The starting design was a nanobody (VHH) modelled against a nucleoside diphosphate kinase regulator from the Parcubacteria group.

Target sequence: MNTIYITKNDYEKLMSLINEKSSYDEHDKNLLAELGRATIVASQEIPNDVITMNSLVIFSDTQSGNQLEYWLVFPEDADITQKKISIFSPIGCALLGYKIGDLIEVDIPGGKKKLKVEKILHQPEAEGNYE

Starting nanobody: EVQLLESGGGLVQPGGSLRLSCAASGRTLSDYLLAWFRQAPGKERELVSEIDSYGSTLYADSVKGRFTISRDNSKNTLYLQMNSLKPEDTAVYYCNAFNWERAYGENYWGQGTLVTVSS

The two are predicted to dock like this:
């Protein structure tokens, strides 16, 4: 079981958002389980190769080889036309806390789609944005 | 709010061909993962083929080389070209549209079109 790292700020905001929901689907339950087992660190201590909230990430579909590029954002900032995907989307909830080189699986109706984390183009914490 | 309508099913002899269409209304599906599923009598629904928003395709082993999935985003339509049909391909074929980028996802199904392959 891969260890995931989440900043304290991200953890607290995500828990607040999840607790505001009137009902939880299977993706919400999976995200709660991941949050419950995550290693929580100060923003200054998160490795620069880990996906955090507001990160810009490139990954590849391991079957097709196609590259995918997304900002991982909180729901209020979501904008699919700018490649800003919500943490509560099926792909978004699978990404947080994984690092460059990791293999991530996303549930889709036909099974699982497997993605490899290729690069993090922007991580707020690597640029000194800890809030 | 999204409606998916399949067409093109029918009766065909083994070795024949059919082309299924799935017309979408209510929303443009250019950013959706589109797929065909099928369900034979007494069996579970199974994936036949899928095509993502970038045009990349996946096929079940049982249909590789015989079926071709395609999409025409300008017509908001998904297609399945089925060649070299076998009796085992007899099933109700369902169109599926799934958006993994939108919050809470979106997952839509058509009502199905029957394909019967018999001599």
């Amino acid at each position: 079981m891969n260890t995931i790292y989440i900043t304290k700020n991200d953890y607290e905001k995500l828990m607040s958002l999840i607790n505001e929901k009137s009902s939880y689907d299977e993706h919400d339950k999976n995200l709660l389980a991941e949050l419950g087992r995550a290693t929580i660190v100060a923003s200054q201590e998160i490795p620069n190769d880990v996906i955090t909230m507001n990160s810009l990430v490139i990954f590849s579909d391991t079957q097709s080889g196609n590259q995918l590029e997304y900002w991982l954002v909180f729901p209020e900032d979501a904008d699919i036309t700018q490649k800003k995907i919500s943490i509560f989307s099926p792909i978004g909830c699978a990404l947080l806390g994984y690092k460059i080189g990791d293999l991530i699986e996303v549930d889709i109706p036909g099974g699982k789609k497997k993605l490899k984390v290729e690069k993090i183009l922007h991580q707020p914490e690597a640029e000194g944005n800890y809030e | 709010e999204v409606q998916l309508l399949e067409s093109g099913g029918g009766l065909v002899q083994p070795g024949g061909s059919l082309r299924l269409s799935c017309a979408a209304s209510g929303r443009t599906l250019s950013d959706y993962l589109l797929a065909w599923f099928r369900q034979a009598p007494g069996k579970e629904r199974e994936l036949v083929s899928e095509i993502d928003s970038y045009g990349s395709t996946l096929y079940a082993d049982s249909v590789k080389g015989r079926f071709t999935i395609s999409r025409d985003n300008s017509k908001n339509t998904l297609y399945l070209q089925m060649n070299s049909l076998k009796p085992e391909d007899t099933a109700v074929y369902y169109c599926n549209a799934f958006n993994w980028e939108r919050a809470y996802g979106e997952n839509y199904w058509g009502q199905g079109t029957l394909v019967t392959v018999s001599s």

With each chain numbered sequentially, CDR3 made the broadest contact, setting W100 among nonpolar target residues and F98 against target P90, I108 and P109. Framework F37 and L47 met the target's P109–G110 loop, while CDR2 supplied a salt bridge from E50 to target K113. All structures and binding outcomes here were computed, and none was measured.

## Variant 1: W100->D

In CDR3, W100 touched target L68, P90, I91, V106, K113 and L115, and formed a backbone hydrogen bond with I91. Introducing aspartate severely compromised the predicted affinity. No reliable pose emerged, probably because a charge is costly to bury in such a nonpolar site.

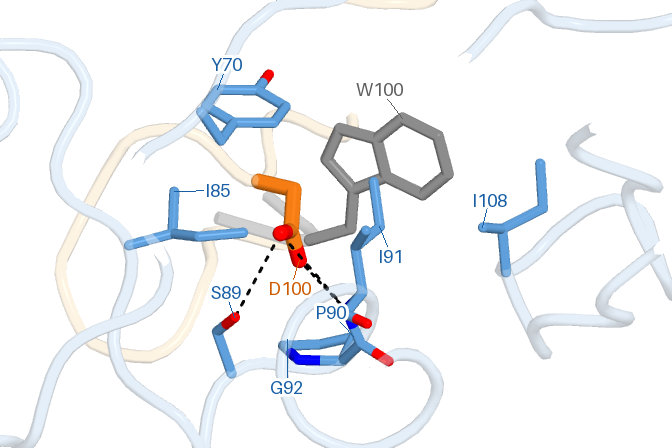
W100->D near target Y70, P90, I91 and I108, with the old side chain gray, the new one orange and target residues blue. In every panel, a dashed line is a polar contact in that particular model; some don't hold up in repeat predictions, and the text doesn't count them.

## Variant 2: Y54->G + F98->Y

Y54 in CDR2 lay against target L68 and hydrogen-bonded to K83, while F98 covered target P90, I108 and P109. The pair was expected to leave binding essentially unchanged and was not kept. Y98 retained the same partners, G54 had no lasting contact, and binder S56 lost its hydrogen bond to target N66. Either the losses mattered little or the changes offset each other.

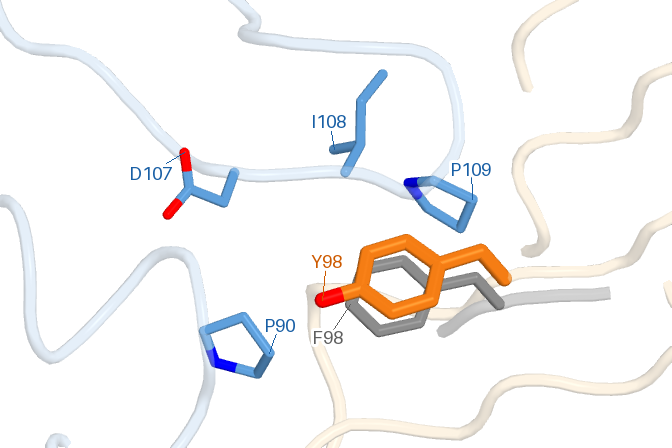
F98->Y beside target P90, D107, I108 and P109.

## Variant 3: L58->A + N96->D

L58 in CDR2 rested on target Q63, and N96 in CDR3 on target P109. This variant was predicted to bind far more loosely than the running best. It could not be placed with confidence. A shortened side chain or a new charge beside the proline could have been responsible.

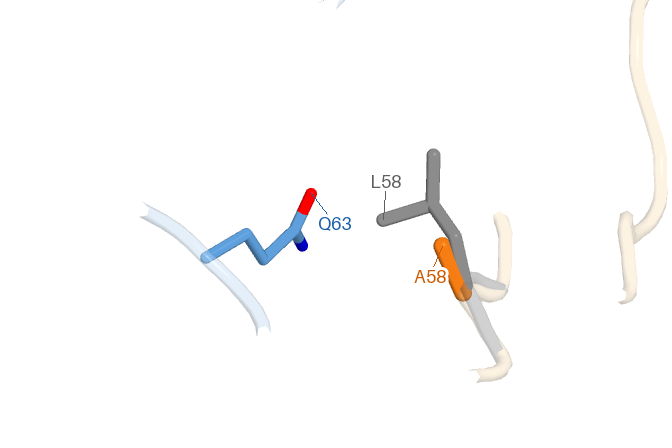
L58->A near target Q63, overlaid on the earlier pose.

## Variant 4: Y54->S + E106->D

Y54 met target L68 and K83, whereas E106 in CDR3 had no regular partner. Together the changes conserved the predicted affinity, and the running best stayed. S54 hydrogen-bonded to target N66, and D106 remained unengaged. Position 54 again seemed able to manage without a ring.

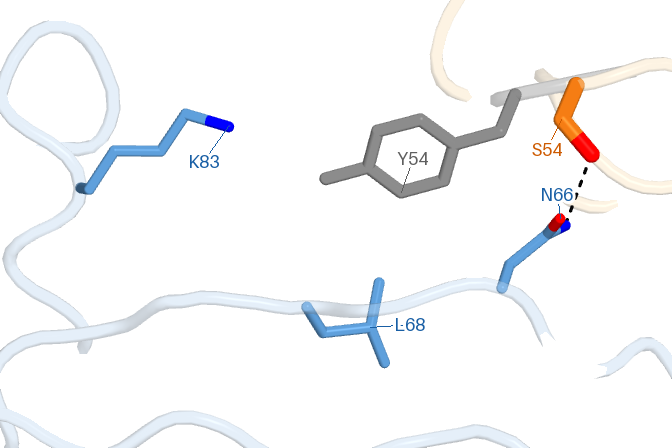
Y54->S with target N66, L68 and K83.

## Variant 5: Y104->W

Y104 in CDR3 leaned on target K21 and F88, with a backbone hydrogen bond to the latter. Tryptophan was expected to strengthen binding and was carried forward. W104 lay against target H27 and P90 instead, perhaps a better seat for a ring. Binder Y54 traded its bond to target K83 for contact with N66, and binder L58 left target Q63, so the gain may not have been purely local.

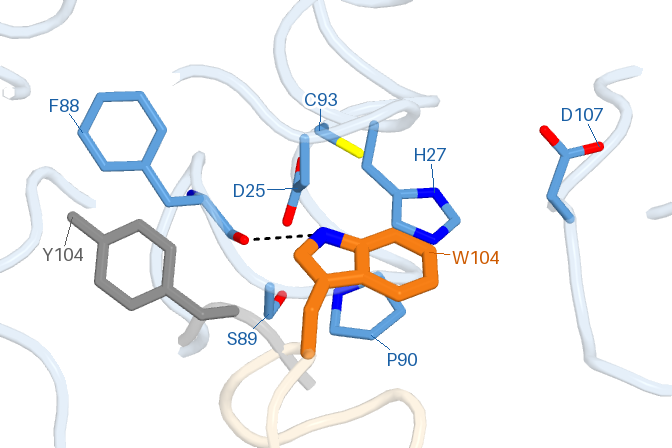
Y104->W among target D25, H27, F88 and P90.

## Variant 6: A103->E + W104->G

In CDR3, A103 only grazed target P90, and W104 covered target H27 and P90. The variant was predicted to bind more tightly and became the running best. E103 settled against target S86 and F88, while G104 restored the backbone hydrogen bond to F88. A ring at 104 was thus dispensable. Glycine may have let the loop seat the longer glutamate, although neither change was tried alone.

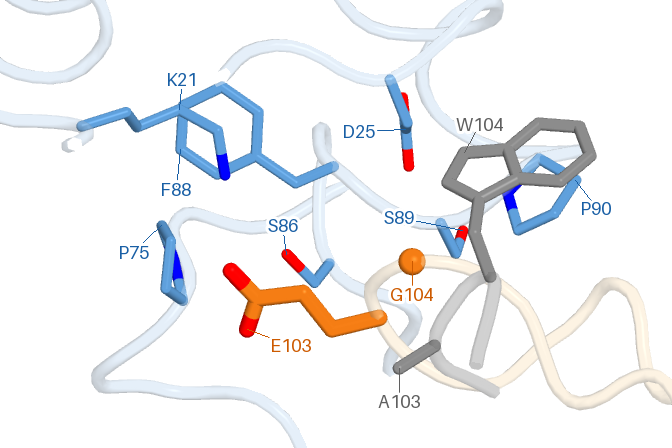
A103->E + W104->G near target S86, F88 and P90.

## Variant 7: E50->Q + L58->F

In CDR2, E50 paired with target K113, and L58 was back against target Q63. These changes sharply reduced the predicted affinity, leaving no dependable pose. Glutamine cannot form the salt bridge, which offers one explanation, but the bulkier residue at 58 offers another.

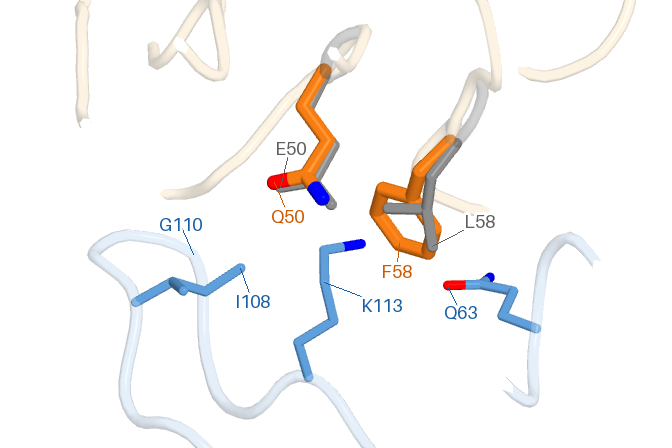
E50->Q + L58->F near target Q63 and K113, overlaid on the earlier pose.

## Variant 8: L33->V + N96->S

L33 in CDR1 touched target I108, and N96 touched the adjacent target P109. The pair was expected to weaken binding greatly. The model found no convincing complex, possibly because shorter side chains left this target loop poorly supported.

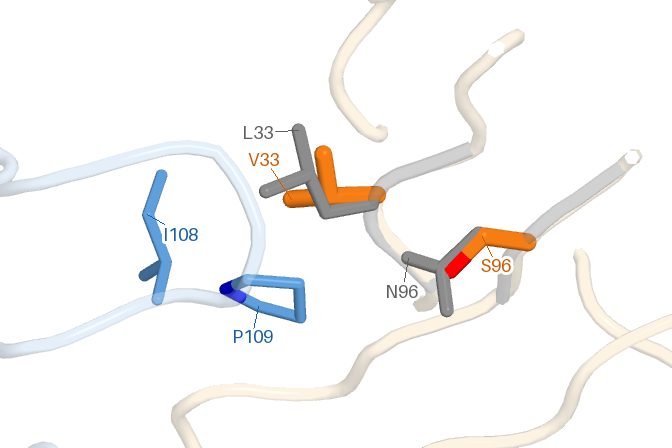
L33->V + N96->S beside target I108 and P109, overlaid on the earlier pose.

## Variant 9: N107->L

N107 in CDR3 only brushed target P109. With leucine, predicted binding was far looser than for the running best, and the pose was uncertain. So faint a contact does not explain the loss; the asparagine may have helped shape the binder's loop.

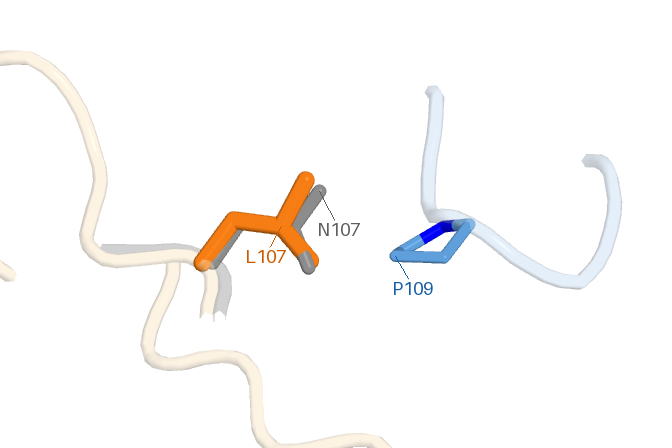
N107->L near target P109, overlaid on the earlier pose.

## Variant 10: L33->I + E103->L

L33 rested on target I108, and E103 on target S86 and F88. The substitutions badly compromised the predicted affinity, and no trustworthy pose remained. Leucine may have suited the partly polar site around S86 poorly, though altered branching at 33 could also have contributed.

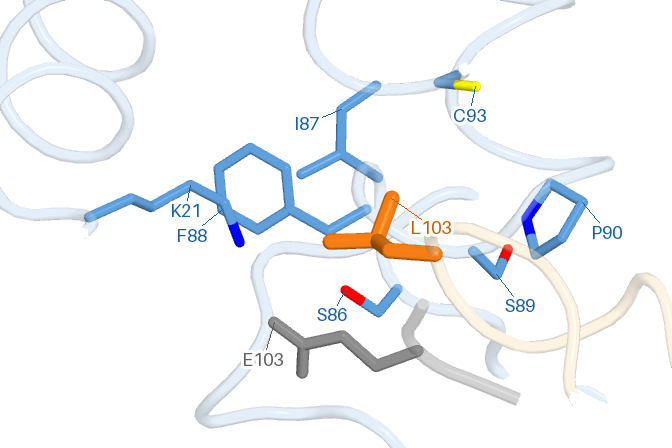
E103->L near target K21, S86 and F88, overlaid on the earlier pose.

## Variant 11: R102->F

R102 in CDR3 lay against target I80. Phenylalanine was expected to leave binding much as it was, and was not adopted. It touched the same isoleucine, suggesting that this contact relied on carbon surface more than on charge.

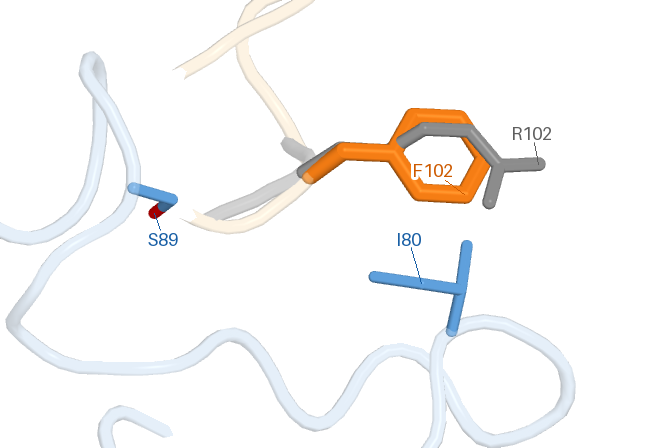
R102->F with target I80 and S89.

## Variant 12: F98->Y + E101->L

F98 covered target P90, I108 and P109, while E101, also in CDR3, touched target Y70, I80 and I85 and hydrogen-bonded to Y70. Predicted binding was tighter, and both changes were kept. Y98 held I108 and P109 and gained a hydrogen bond to target H27. L101 lay against Y70 and I85, while binder W100 lost target L68. Removing a charge from nonpolar surroundings plausibly helped, as might the new hydrogen bond.

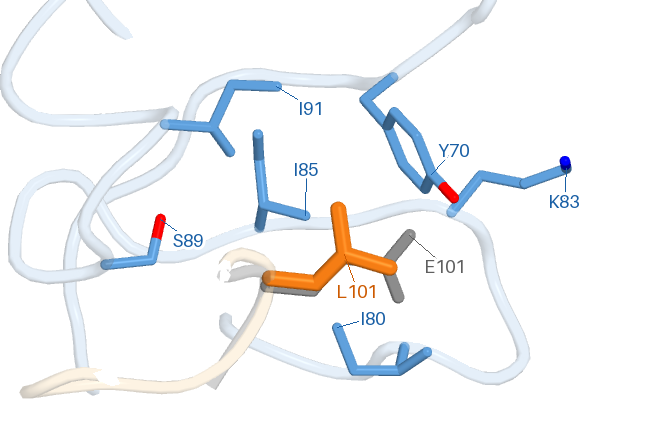
E101->L among target Y70, I80, I85 and I91.

## Variant 13: L33->I + E106->D

L33 contacted target I108, and E106 still had no steady partner. The pair improved the predicted affinity and joined the running best. I33 scarcely reached I108, and D106 stayed free. Binder Y98 gained contact with target P90, while G104 lost its backbone bond to target F88. These contacts do not readily explain the gain. Tolerance of I33 here did, however, cast suspicion on E103->L in variant 10.

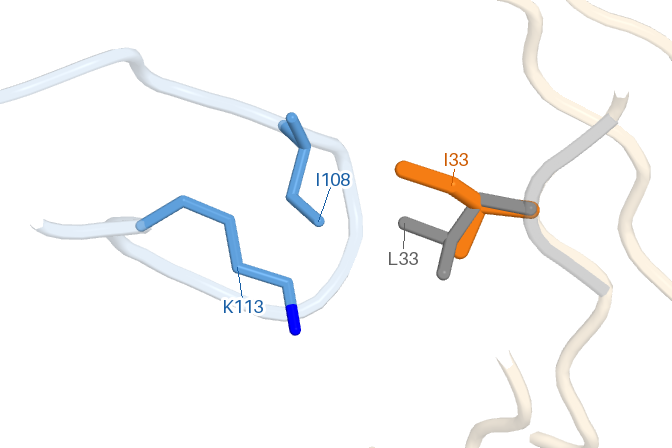
L33->I near target I108 and K113.

## Variant 14: Y54->F + W100->P

Y54 touched target N66 and L68; W100 touched target P90, I91, V106, K113 and L115. The changes were expected to make little difference to binding and were not retained. F54 kept both partners. P100 kept only P90 and I91, including the backbone bond to I91. Binder L101 gained target I91, and Y98 lost target P90. Set beside variant 1, this suggested that nonpolar character at 100 mattered more than size.

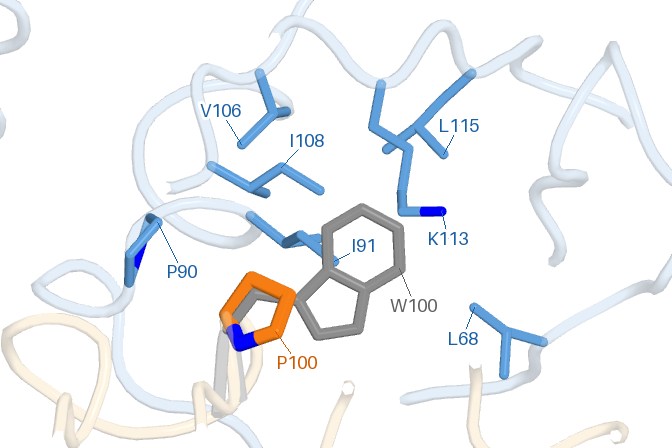
W100->P among target P90, I91, V106, K113 and L115.

## Variant 15: Y98->V + E103->Y

Y98 covered target P90, I108 and P109 and hydrogen-bonded to H27. E103 lay against target S86 and F88, now with a hydrogen bond to S86. Predicted binding was much looser than for the running best. V98 kept only I108 and P109. Y103 touched target P75 and F88 and hydrogen-bonded to K21, while G104 regained its backbone bond to F88. These gains apparently could not replace what was lost at H27, P90 and S86.

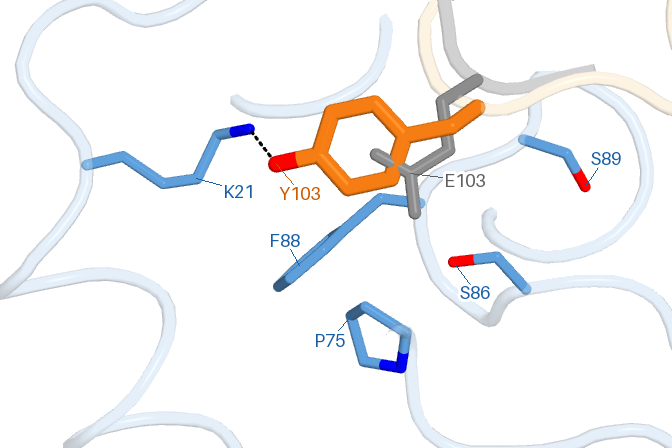
E103->Y near target K21, P75, S86 and F88.

## Variant 16: D52->S + N96->R

D52 in CDR2 sat near the like-charged target D61, and N96 rested on target P109. Together the changes greatly lowered the predicted affinity. S52 had no stable contact, and R96 still touched P109. Binder E50 exchanged its salt bridge to target K113 for a bond to the G110 backbone, and binder F37 lost G110. Binder Y98 gained a bond to the target D107 backbone, and W100 regained target L68. Arginine may have disturbed the fit around P109 and G110, outweighing any relief of repulsion.

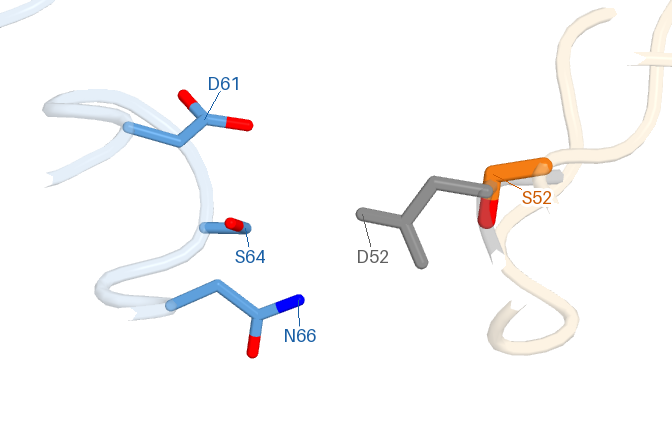
D52->S near target D61, S64 and N66.

## The resulting design

Variant 13 was the best overall, with a confidently modelled interface and predicted binding far stronger than at the start. It carried L33->I + F98->Y + E101->L + A103->E + Y104->G + E106->D.

Final nanobody: EVQLLESGGGLVQPGGSLRLSCAASGRTLSDYILAWFRQAPGKERELVSEIDSYGSTLYADSVKGRFTISRDNSKNTLYLQMNSLKPEDTAVYYCNAYNWLREGGDNYWGQGTLVTVSS

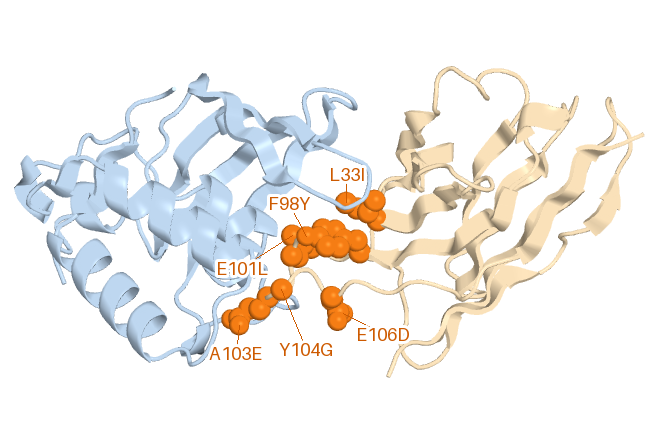
The whole final complex, with the target pale blue, the binder pale orange and side chains that differ from the start as orange spheres.

The predictions favored a largely nonpolar CDR3 surface with a few polar partners. That meant an aromatic residue at 98 over target P90, I108 and P109, with tyrosine also reaching H27, and a nonpolar residue at 100 bonded through its backbone to target I91. Leucine at 101 suited target Y70 and I85, and glutamate at 103, accompanied by glycine at 104, suited target S86 and F88. Binder positions 54 and 102 were permissive.

The predictions also favored keeping binder E50 opposite target K113, N96 against target P109, and L58, although changes to these were only tried in pairs, as were the unfavorable replacements of E103. The clearest changes to avoid, each tried alone, were aspartate at 100 and leucine at 107.